Student: The target is DNA binding protein VP5, from Gokushovirinae environmental samples: MAKFVICSVMDNAVAAFMQPFFAKSVGEARRSFRDAVGDPKMEFNKHPEDYHLYQFGTWDDIGRFDLLAEPEKLASATDYSDVT

The starting nanobody, numbered sequentially, is: EVQLVESGGGLVQPGGSLRLSCAASGVTGDVIIAGWFRQAPGKGREFVATHRTDGGTSRTNYADSVKGRFTISRDNAGNSVYLQMNSLRAEDTAVYYCLFLIKLPHWRGLFQLYWGQGTQVTVSS

In silico complex, binder last:
Amino acid sequence: MAKFVICSVMDNAVAAFMQPFFAKSVGEARRSFRDAVGDPKMEFNKHPEDYHLYQFGTWDDIGRFDLLAEPEKLASATDYSDVT
Amino acid sequence: EVQLVESGGGLVQPGGSLRLSCAASGVTGDVIIAGWFRQAPGKGREFVATHRTDGGTSRTNYADSVKGRFTISRDNAGNSVYLQMNSLRAEDTAVYYCLFLIKLPHWRGLFQLYWGQGTQVTVSS
């Protein structure tokens, strides 16, 4: 049985979550988000104060959604764009 | 953009058979899970069958209510999924939806879930 985490990125400038995506773990979701923050072509890099990664729950290979009562913040883009 | 199109639904008598097909277009990454869900009138959407490909091996899962009667399969390219439905019963009447979990091409380790628009299956004497 394989479970996937359900994630999205909050864009505070428009007060909305972006299109959801899935990852095999929270760690993979964080890593991919960190990579995106490091990409100068991405809005996450240009305006990191606006973007925050959240988990909504899990989905498994028998199609079962197991949603959190509320989305859980996993990271903010500013966590990875520190200039110190 | 990824689009999923179901076909093969229709009206059939109890004990009959139907074969559903779902074709994906616009796929830009590996399809790692393909499957079927259904929604009967007045009920929530429920799991029917999934086919998972993981590192050259494959695994299928079926709902208990369809085991031994339904068979999921995929074509060699993996962009189409099929559901062979045998020994159909009135309880199988539903709208059947296909789904694909597809690897995103530019994001390591990320996937996106896509659903079809559904095809009606009606089992009635």
């Amino acid at each position: 049985m394989a479970k996937f985490v359900i994630c999205s990125v909050m864009d505070n400038a428009v007060a909305a979550f972006m299109q959801p995506f899935f990852a095999k773990s929270v760690g993979e979701a964080r890593r991919s988000f960190r990579d995106a923050v490091g990409d100068p072509k991405m809005e996450f890099n240009k305006h990191p104060e606006d973007y925050h990664l959240y988990q909504f729950g899990t989905w498994d290979d028998i199609g079962r959604f197991d949603l959190l009562a509320e989305p859980e913040k996993l990271a903010s883009a500013t966590d990875y764009s520190d200039v110190t | 953009e990824v689009q999923l199109v179901e076909s093969g639904g229709g009206l059939v008598q109890p004990g009959g058979s139907l074969r559903l097909s779902c074709a994906a277009s616009g796929v830009t990454g590996d399809v790692i899970i393909a499957g079927w869900f259904r929604q009967a009138p007045g009920k929530g959407r429920e799991f029917v069958a999934t086919h998972r490909t993981d590192g050259g091996t494959s695994r299928t899962n079926y709902a208990d209510s369809v085991k031994g009667r339904f068979t999921i399969s995929r074509d060699n390219a993996g962009n189409s999924v099929y559901l062979q439905m045998n020994s159909l019963r009135a309880e199988d009447t539903a709208v059947y939806y296909c789904l694909f979990l597809i690897k995103l091409p530019h994001w390591r380790g990320l996937f996106q879930l896509y659903w079809g628009q559904g095809t009606q299956v009606t089992v009635s004497s």

Tutor: Every structure and binding outcome here is computed, not measured.

Student: The first variant makes R59->I in the binder's CDR2, and R108->H and L110->W in CDR3. R59 grazes the target's M1, R108 lies against R31 and hydrogen-bonds to S32 through its backbone, and L110 rests on F21, A23 and S32. What happens to affinity?

Tutor: Predicted affinity decreases. I59 makes no lasting contact, H108 keeps only the backbone bond, and W110 trades the target's A23 for F33. Tryptophan may be too bulky between the target's strand and helix, but any of the three could be responsible.

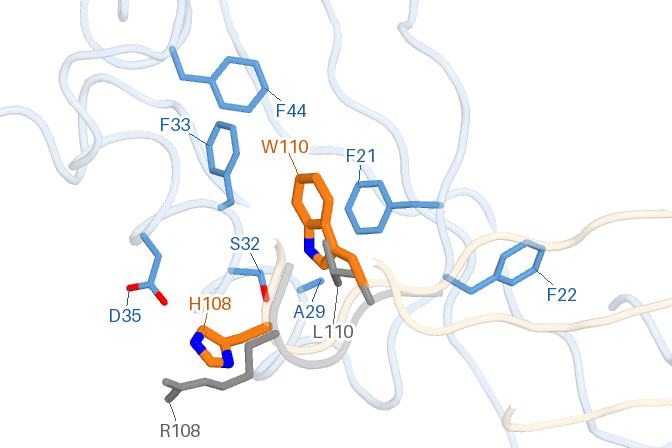
L110->W and R108->H near the target's F21, S32 and F33, with old side chains gray, new ones orange and target residues blue. Here and below, any dashes link polar atoms that lie close in one sampled model; the text follows the consensus of the predictions, so the two can differ.

Student: Next is F111->Y in CDR3. F111 contacts the target's F4, F22 and K24, and pairs backbone to backbone with F22. Is this a better binder than the parent?

Tutor: No, they are predicted to be on par, so the parent stays. Tyrosine keeps all those contacts, and its hydroxyl apparently adds little.

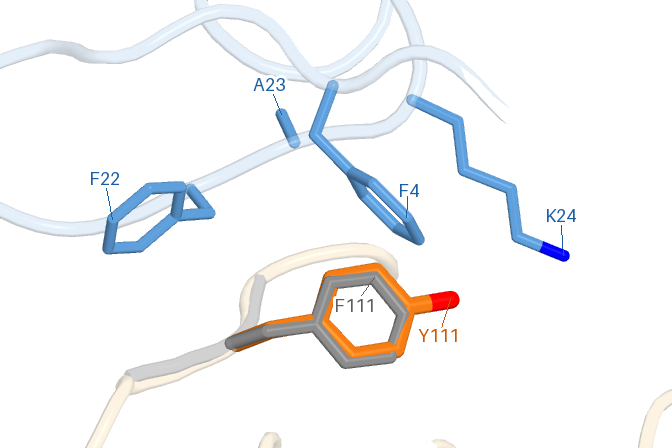
F111->Y with the target's F4, F22, A23 and K24.

Student: Take D54->S and R59->K in CDR2, with W107->Y in CDR3. The first two only brush the target's K24 and M1, respectively, while W107 covers S32, A36 and M42. True or false: this favors binding.

Tutor: False; predicted binding is about the same, and the parent is kept. S54 and K59 have no stable contacts, and Y107 just skims M42. The binder's R52 and N61 gain contacts with the target's D61, which may compensate, or the lost contacts may matter little.

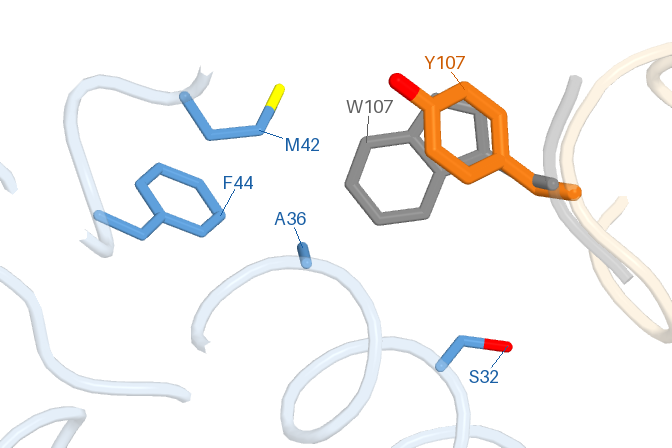
W107->Y with the target's S32, A36, M42 and F44.

Student: In CDR3, R108 lies by the target's R31 and S32, G109 lightly touches F22 through K24 and E28, and F111 pairs with F22. With R108->K, G109->K and F111->K, would the binder hold on more firmly?

Tutor: No, far less firmly in the prediction, which finds no reliable bound arrangement. Losing the ring at 111 and clustering lysines near the target's positive K24 and R31 could both hurt.

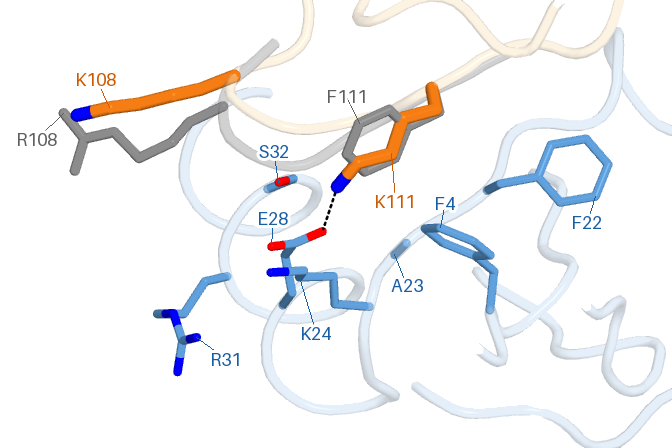
F111->K and R108->K with the target's F4, F22, K24, R31 and S32.

Student: CDR2's R52 leans on the target's A2 and forms a salt bridge with D61. What is the effect of R52->T?

Tutor: Positive, as predicted, and this becomes the parent. T52 hydrogen-bonds to the target's D61, and the binder's R59 takes over the salt bridge. The shorter side chain may leave room for both to engage that carboxylate.

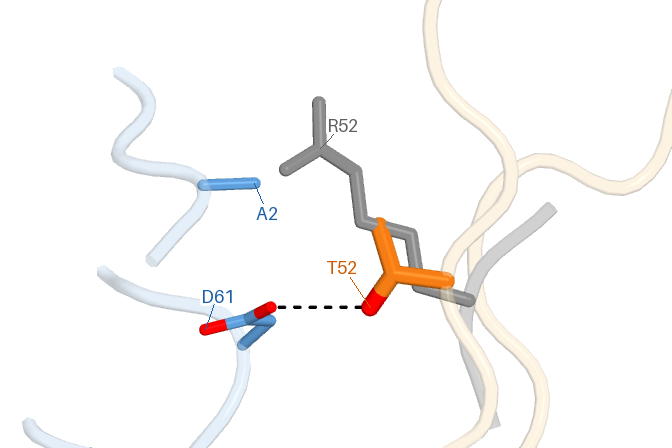
R52->T with the target's A2 and D61.

Student: CDR3's L101 sits against the target's F4, F22 and W59. How would binding shift with L101->I?

Tutor: It is predicted to weaken sharply, with no dependable placement of the binder. Isoleucine is just as hydrophobic but branches closer to the backbone, so this aromatic patch probably demands a particular shape.

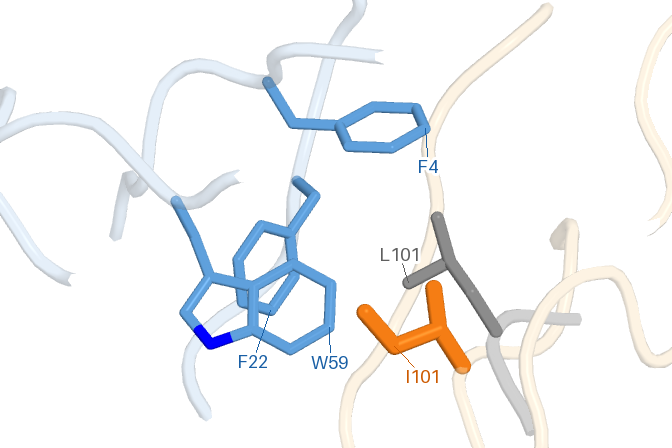
L101->I with the target's F4, F22 and W59.

Student: Evaluate L99->M, R108->H and L113->D, all in CDR3. L99 touches the target's W59, R108 meets R31 and S32, and L113 lies on F22 and W59.

Tutor: Predicted affinity falls steeply, and no convincing complex emerges. Burying aspartate against aromatic rings is a plausible cost, though it isn't tested alone.

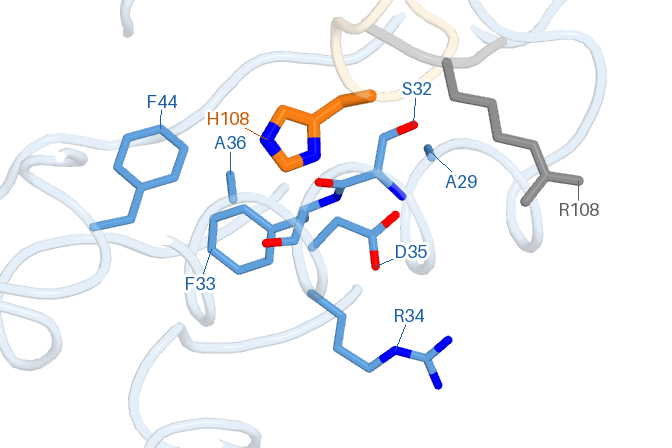
R108->H, overlaid on the parent's pose, near the target's S32, D35 and A36.

Student: Also in CDR3, W107 covers the target's S32, A36 and M42, G109 skims E28 and F22 through K24, and L113 contacts F22 and W59. Do W107->R, G109->E and L113->T make a better binder?

Tutor: No, a much poorer one is predicted, with its position uncertain. Two hydrophobic side chains turn charged or polar, and a glutamate arrives near the target's E28. Each could contribute.

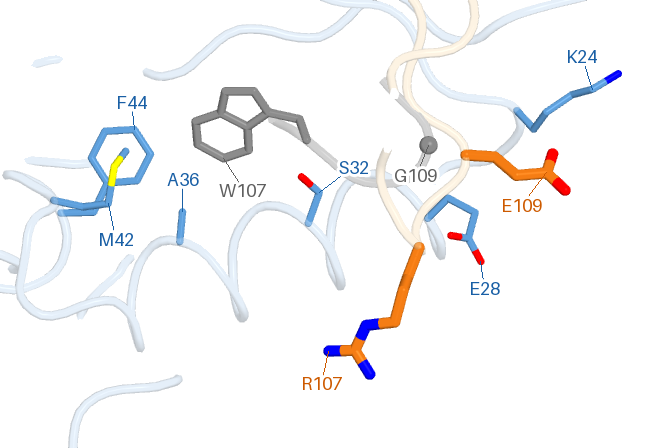
G109->E and W107->R with the target's K24, E28, S32, A36 and M42.

Student: In this parent, CDR3's L110 rests on the target's F21 and S32. True or false: L110->F favors binding.

Tutor: False; it is predicted to disfavor binding. F110 additionally reaches the target's A23 and A29, and the binder's W107 gains F21, but its Q112 stops resting on Q19. The larger ring may nudge the loop out of its best fit, consistent with the earlier tryptophan variant.

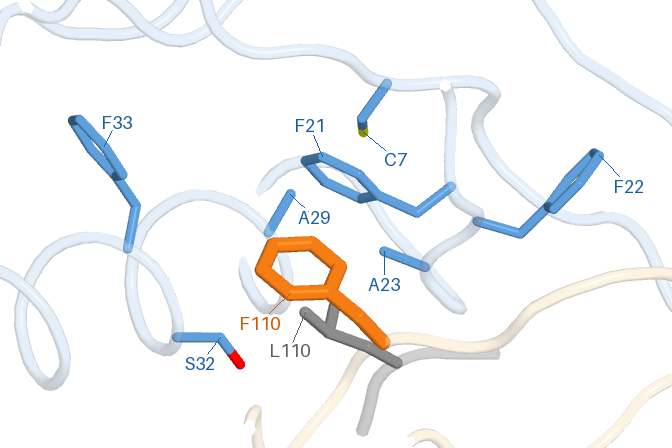
L110->F with the target's F21, A23, A29 and S32.

Student: F111 now contacts the target's F4, F22, A23 and K24. Would F111->L give a firmer hold?

Tutor: No, the modelled hold is far weaker. L111 keeps F4, F22 and the backbone bond, but loses A23 and K24. Since tyrosine is tolerated, the site seems to need the reach and flat face of an aromatic ring.

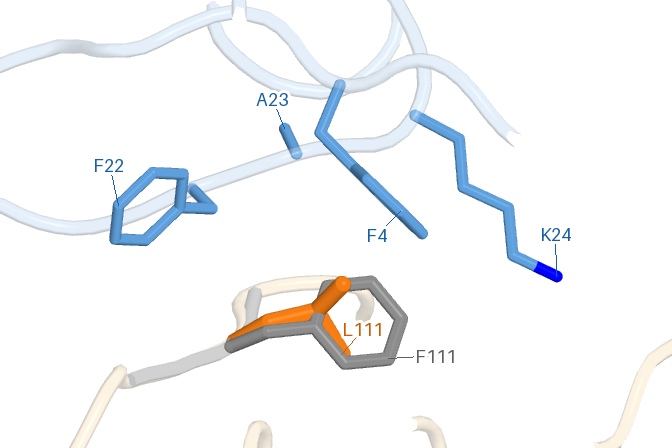
F111->L with the target's F4, F22, A23 and K24.

Student: Consider I32->M and I33->V in CDR1, together with F111->Y. The binder's I32 grazes the target's F4, I33 contacts F4, W59 and D61, and F111 spans F4 and F22 through K24. The effect?

Tutor: Positive, by prediction, and all three join the parent. M32 lies against the target's F4 and K24, V33 touches only D61, and Y111 keeps F22, K24 and the backbone bond. Long, flexible methionine may take over covering F4. F111->Y alone was neutral in an earlier parent, which points to CDR1 or the combination without singling out a substitution.

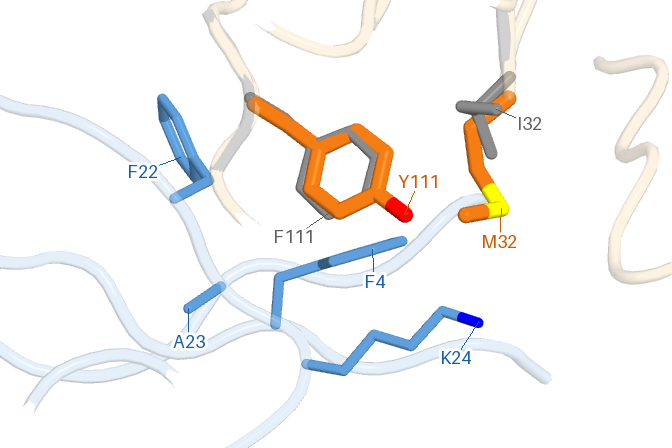
F111->Y and I32->M with the target's F4, F22, A23 and K24.

Student: How would binding shift with T52->G in CDR2, plus L104->P and G109->S in CDR3? T52 bonds to the target's D61, L104 brushes F21, and G109 skims E28 and F22 through K24.

Tutor: It would likely weaken greatly, as the prediction settles on no trustworthy complex. Glycine removes the hydroxyl that bonds to D61, and the other substitutions could reshape CDR3. Their effects can't be separated.

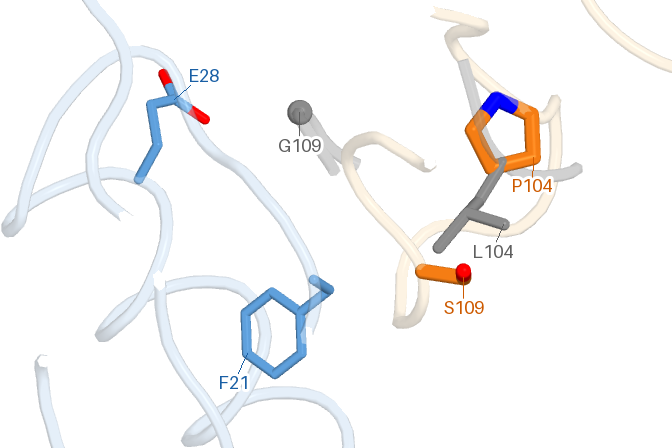
G109->S and L104->P, overlaid on the parent's pose, with the target's F21 and E28.

Student: Evaluate L101->R, replacing the CDR3 leucine on the target's F4, F22 and W59.

Tutor: Predicted affinity drops heavily, with no credible docking. Arginine would put a long, charged chain in a hydrophobic patch that doesn't even accommodate isoleucine.

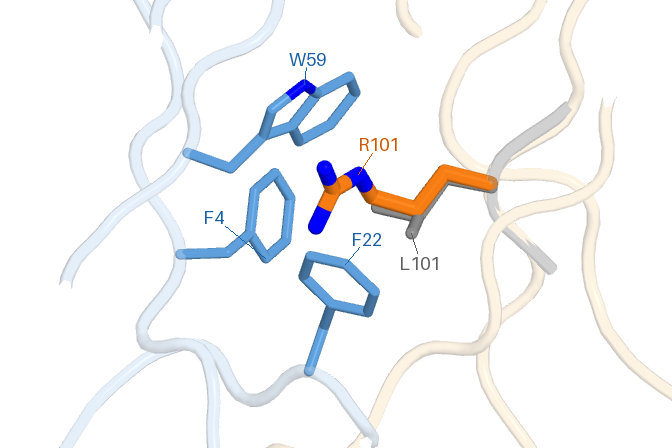
L101->R, overlaid on the parent's pose, with the target's F4, F22 and W59.

Student: CDR2's T52 hydrogen-bonds to the target's D61. Is the T52->N version a better binder?

Tutor: No, it is predicted to be poorer. N52 still bonds to D61, but the binder's framework F37 loses contact with the target's I62. The hydrogen bond alone is evidently not enough; compact threonine may seat the binder better than asparagine or arginine.

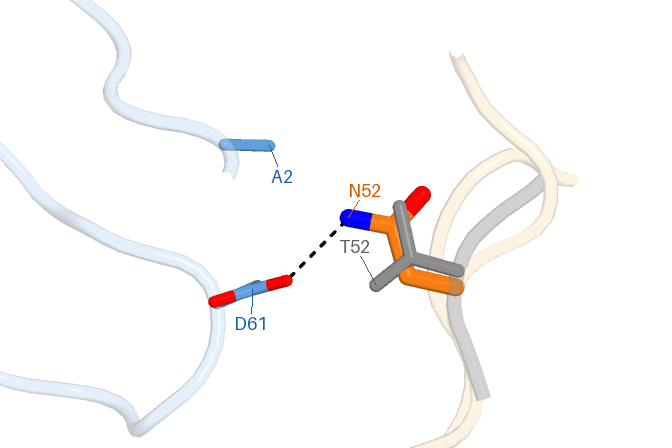
T52->N with the target's A2 and D61.

Student: In CDR3, L99 touches the target's W59, L101 meets F4, F22 and W59, and R108 lies by R31 and S32. True or false: L99->V, L101->V and R108->G favor binding.

Tutor: False; they strongly disfavor predicted binding. V99 has no lasting contact, V101 reaches only W59, and G108 keeps just the backbone bond. The binder's W107 moves from A36 toward F21 and F44, and its R59 loses the salt bridge. The valines are probably too short to cover the aromatic patch, though the glycine may also contribute.

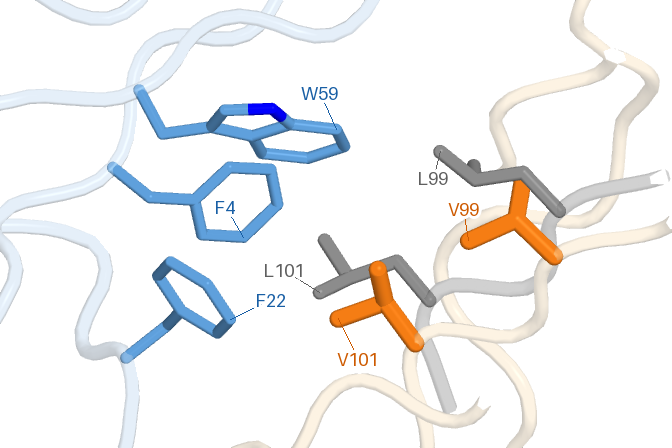
L101->V and L99->V with the target's F4, F22 and W59.

Student: Would R108->K, L110->T and L113->Y in CDR3 tighten the hold? R108 meets the target's R31 and S32, L110 rests on F21 and S32, and L113 on F22 and W59.

Tutor: No, the computed hold is much looser. K108 retains only the backbone bond, T110 only F21, and Y113 only F22. The binder's W107 gains F21 and F44, but that apparently can't offset thinner packing at all three positions.

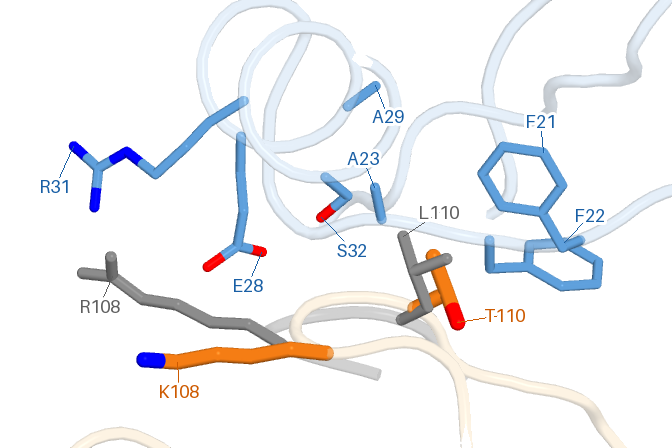
L110->T and R108->K with the target's F21, A23, R31 and S32.

Student: CDR1's V33 touches the target's D61. In CDR3, L99 touches W59, and G109 skims E28 and F22 through K24. What do V33->L, L99->I and G109->E do to binding?

Tutor: Negative, and strongly so in the prediction. L33 adds the target's W59, I99 keeps it, and E109 presses against E28, while the binder's F37 loses I62. Repulsion between the glutamates is a plausible cause, but isn't isolated.

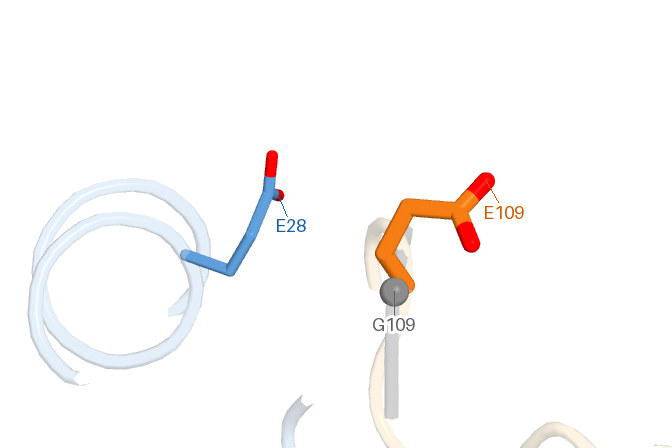
G109->E with the target's E28.

Student: Which design comes out best overall?

Tutor: The one carrying I32->M, I33->V, R52->T and F111->Y. It has a confidently modelled interface and is predicted to bind far better than the starting nanobody.

Its sequence is: EVQLVESGGGLVQPGGSLRLSCAASGVTGDVMVAGWFRQAPGKGREFVATHTTDGGTSRTNYADSVKGRFTISRDNAGNSVYLQMNSLRAEDTAVYYCLFLIKLPHWRGLYQLYWGQGTQVTVSS

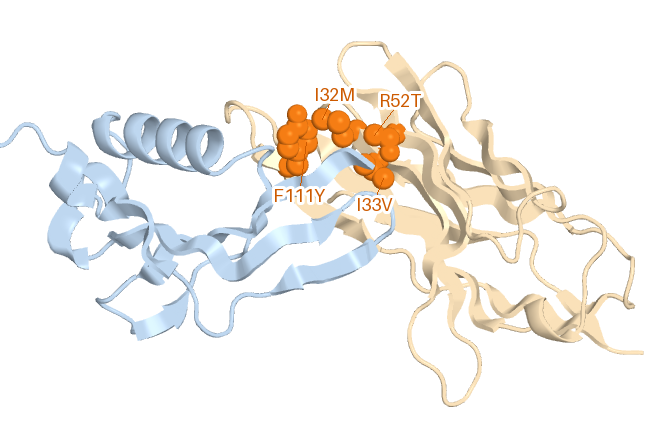
The final complex, with the target pale blue, the binder pale orange and side chains that differ from the start as orange spheres.

Student: What does this target want from a binder?

Tutor: The predictions favor well-fitted hydrophobic side chains on the target's F4, F22 and W59. Leucine at binder position 101 has the clearest support, flanked by L99 and L113. Position 111 needs an aromatic ring, phenylalanine or tyrosine, with its backbone paired to the target's F22. Leucine suits position 110, against F21 and S32, and M32 with V33 is favored in combination with Y111.

Around the target's D61, they favor threonine at binder position 52, with T50, R59 and N61 supplying further polar contacts. The binder's framework F37 and F47 cover the neighboring I62.

They disfavor isoleucine or arginine at 101, leucine at 111, a bulky ring at 110, and asparagine or arginine at 52. Every variant replacing the binder's R108, G109 or L113 also fares worse, though always alongside other substitutions, so keeping those is a more tentative preference.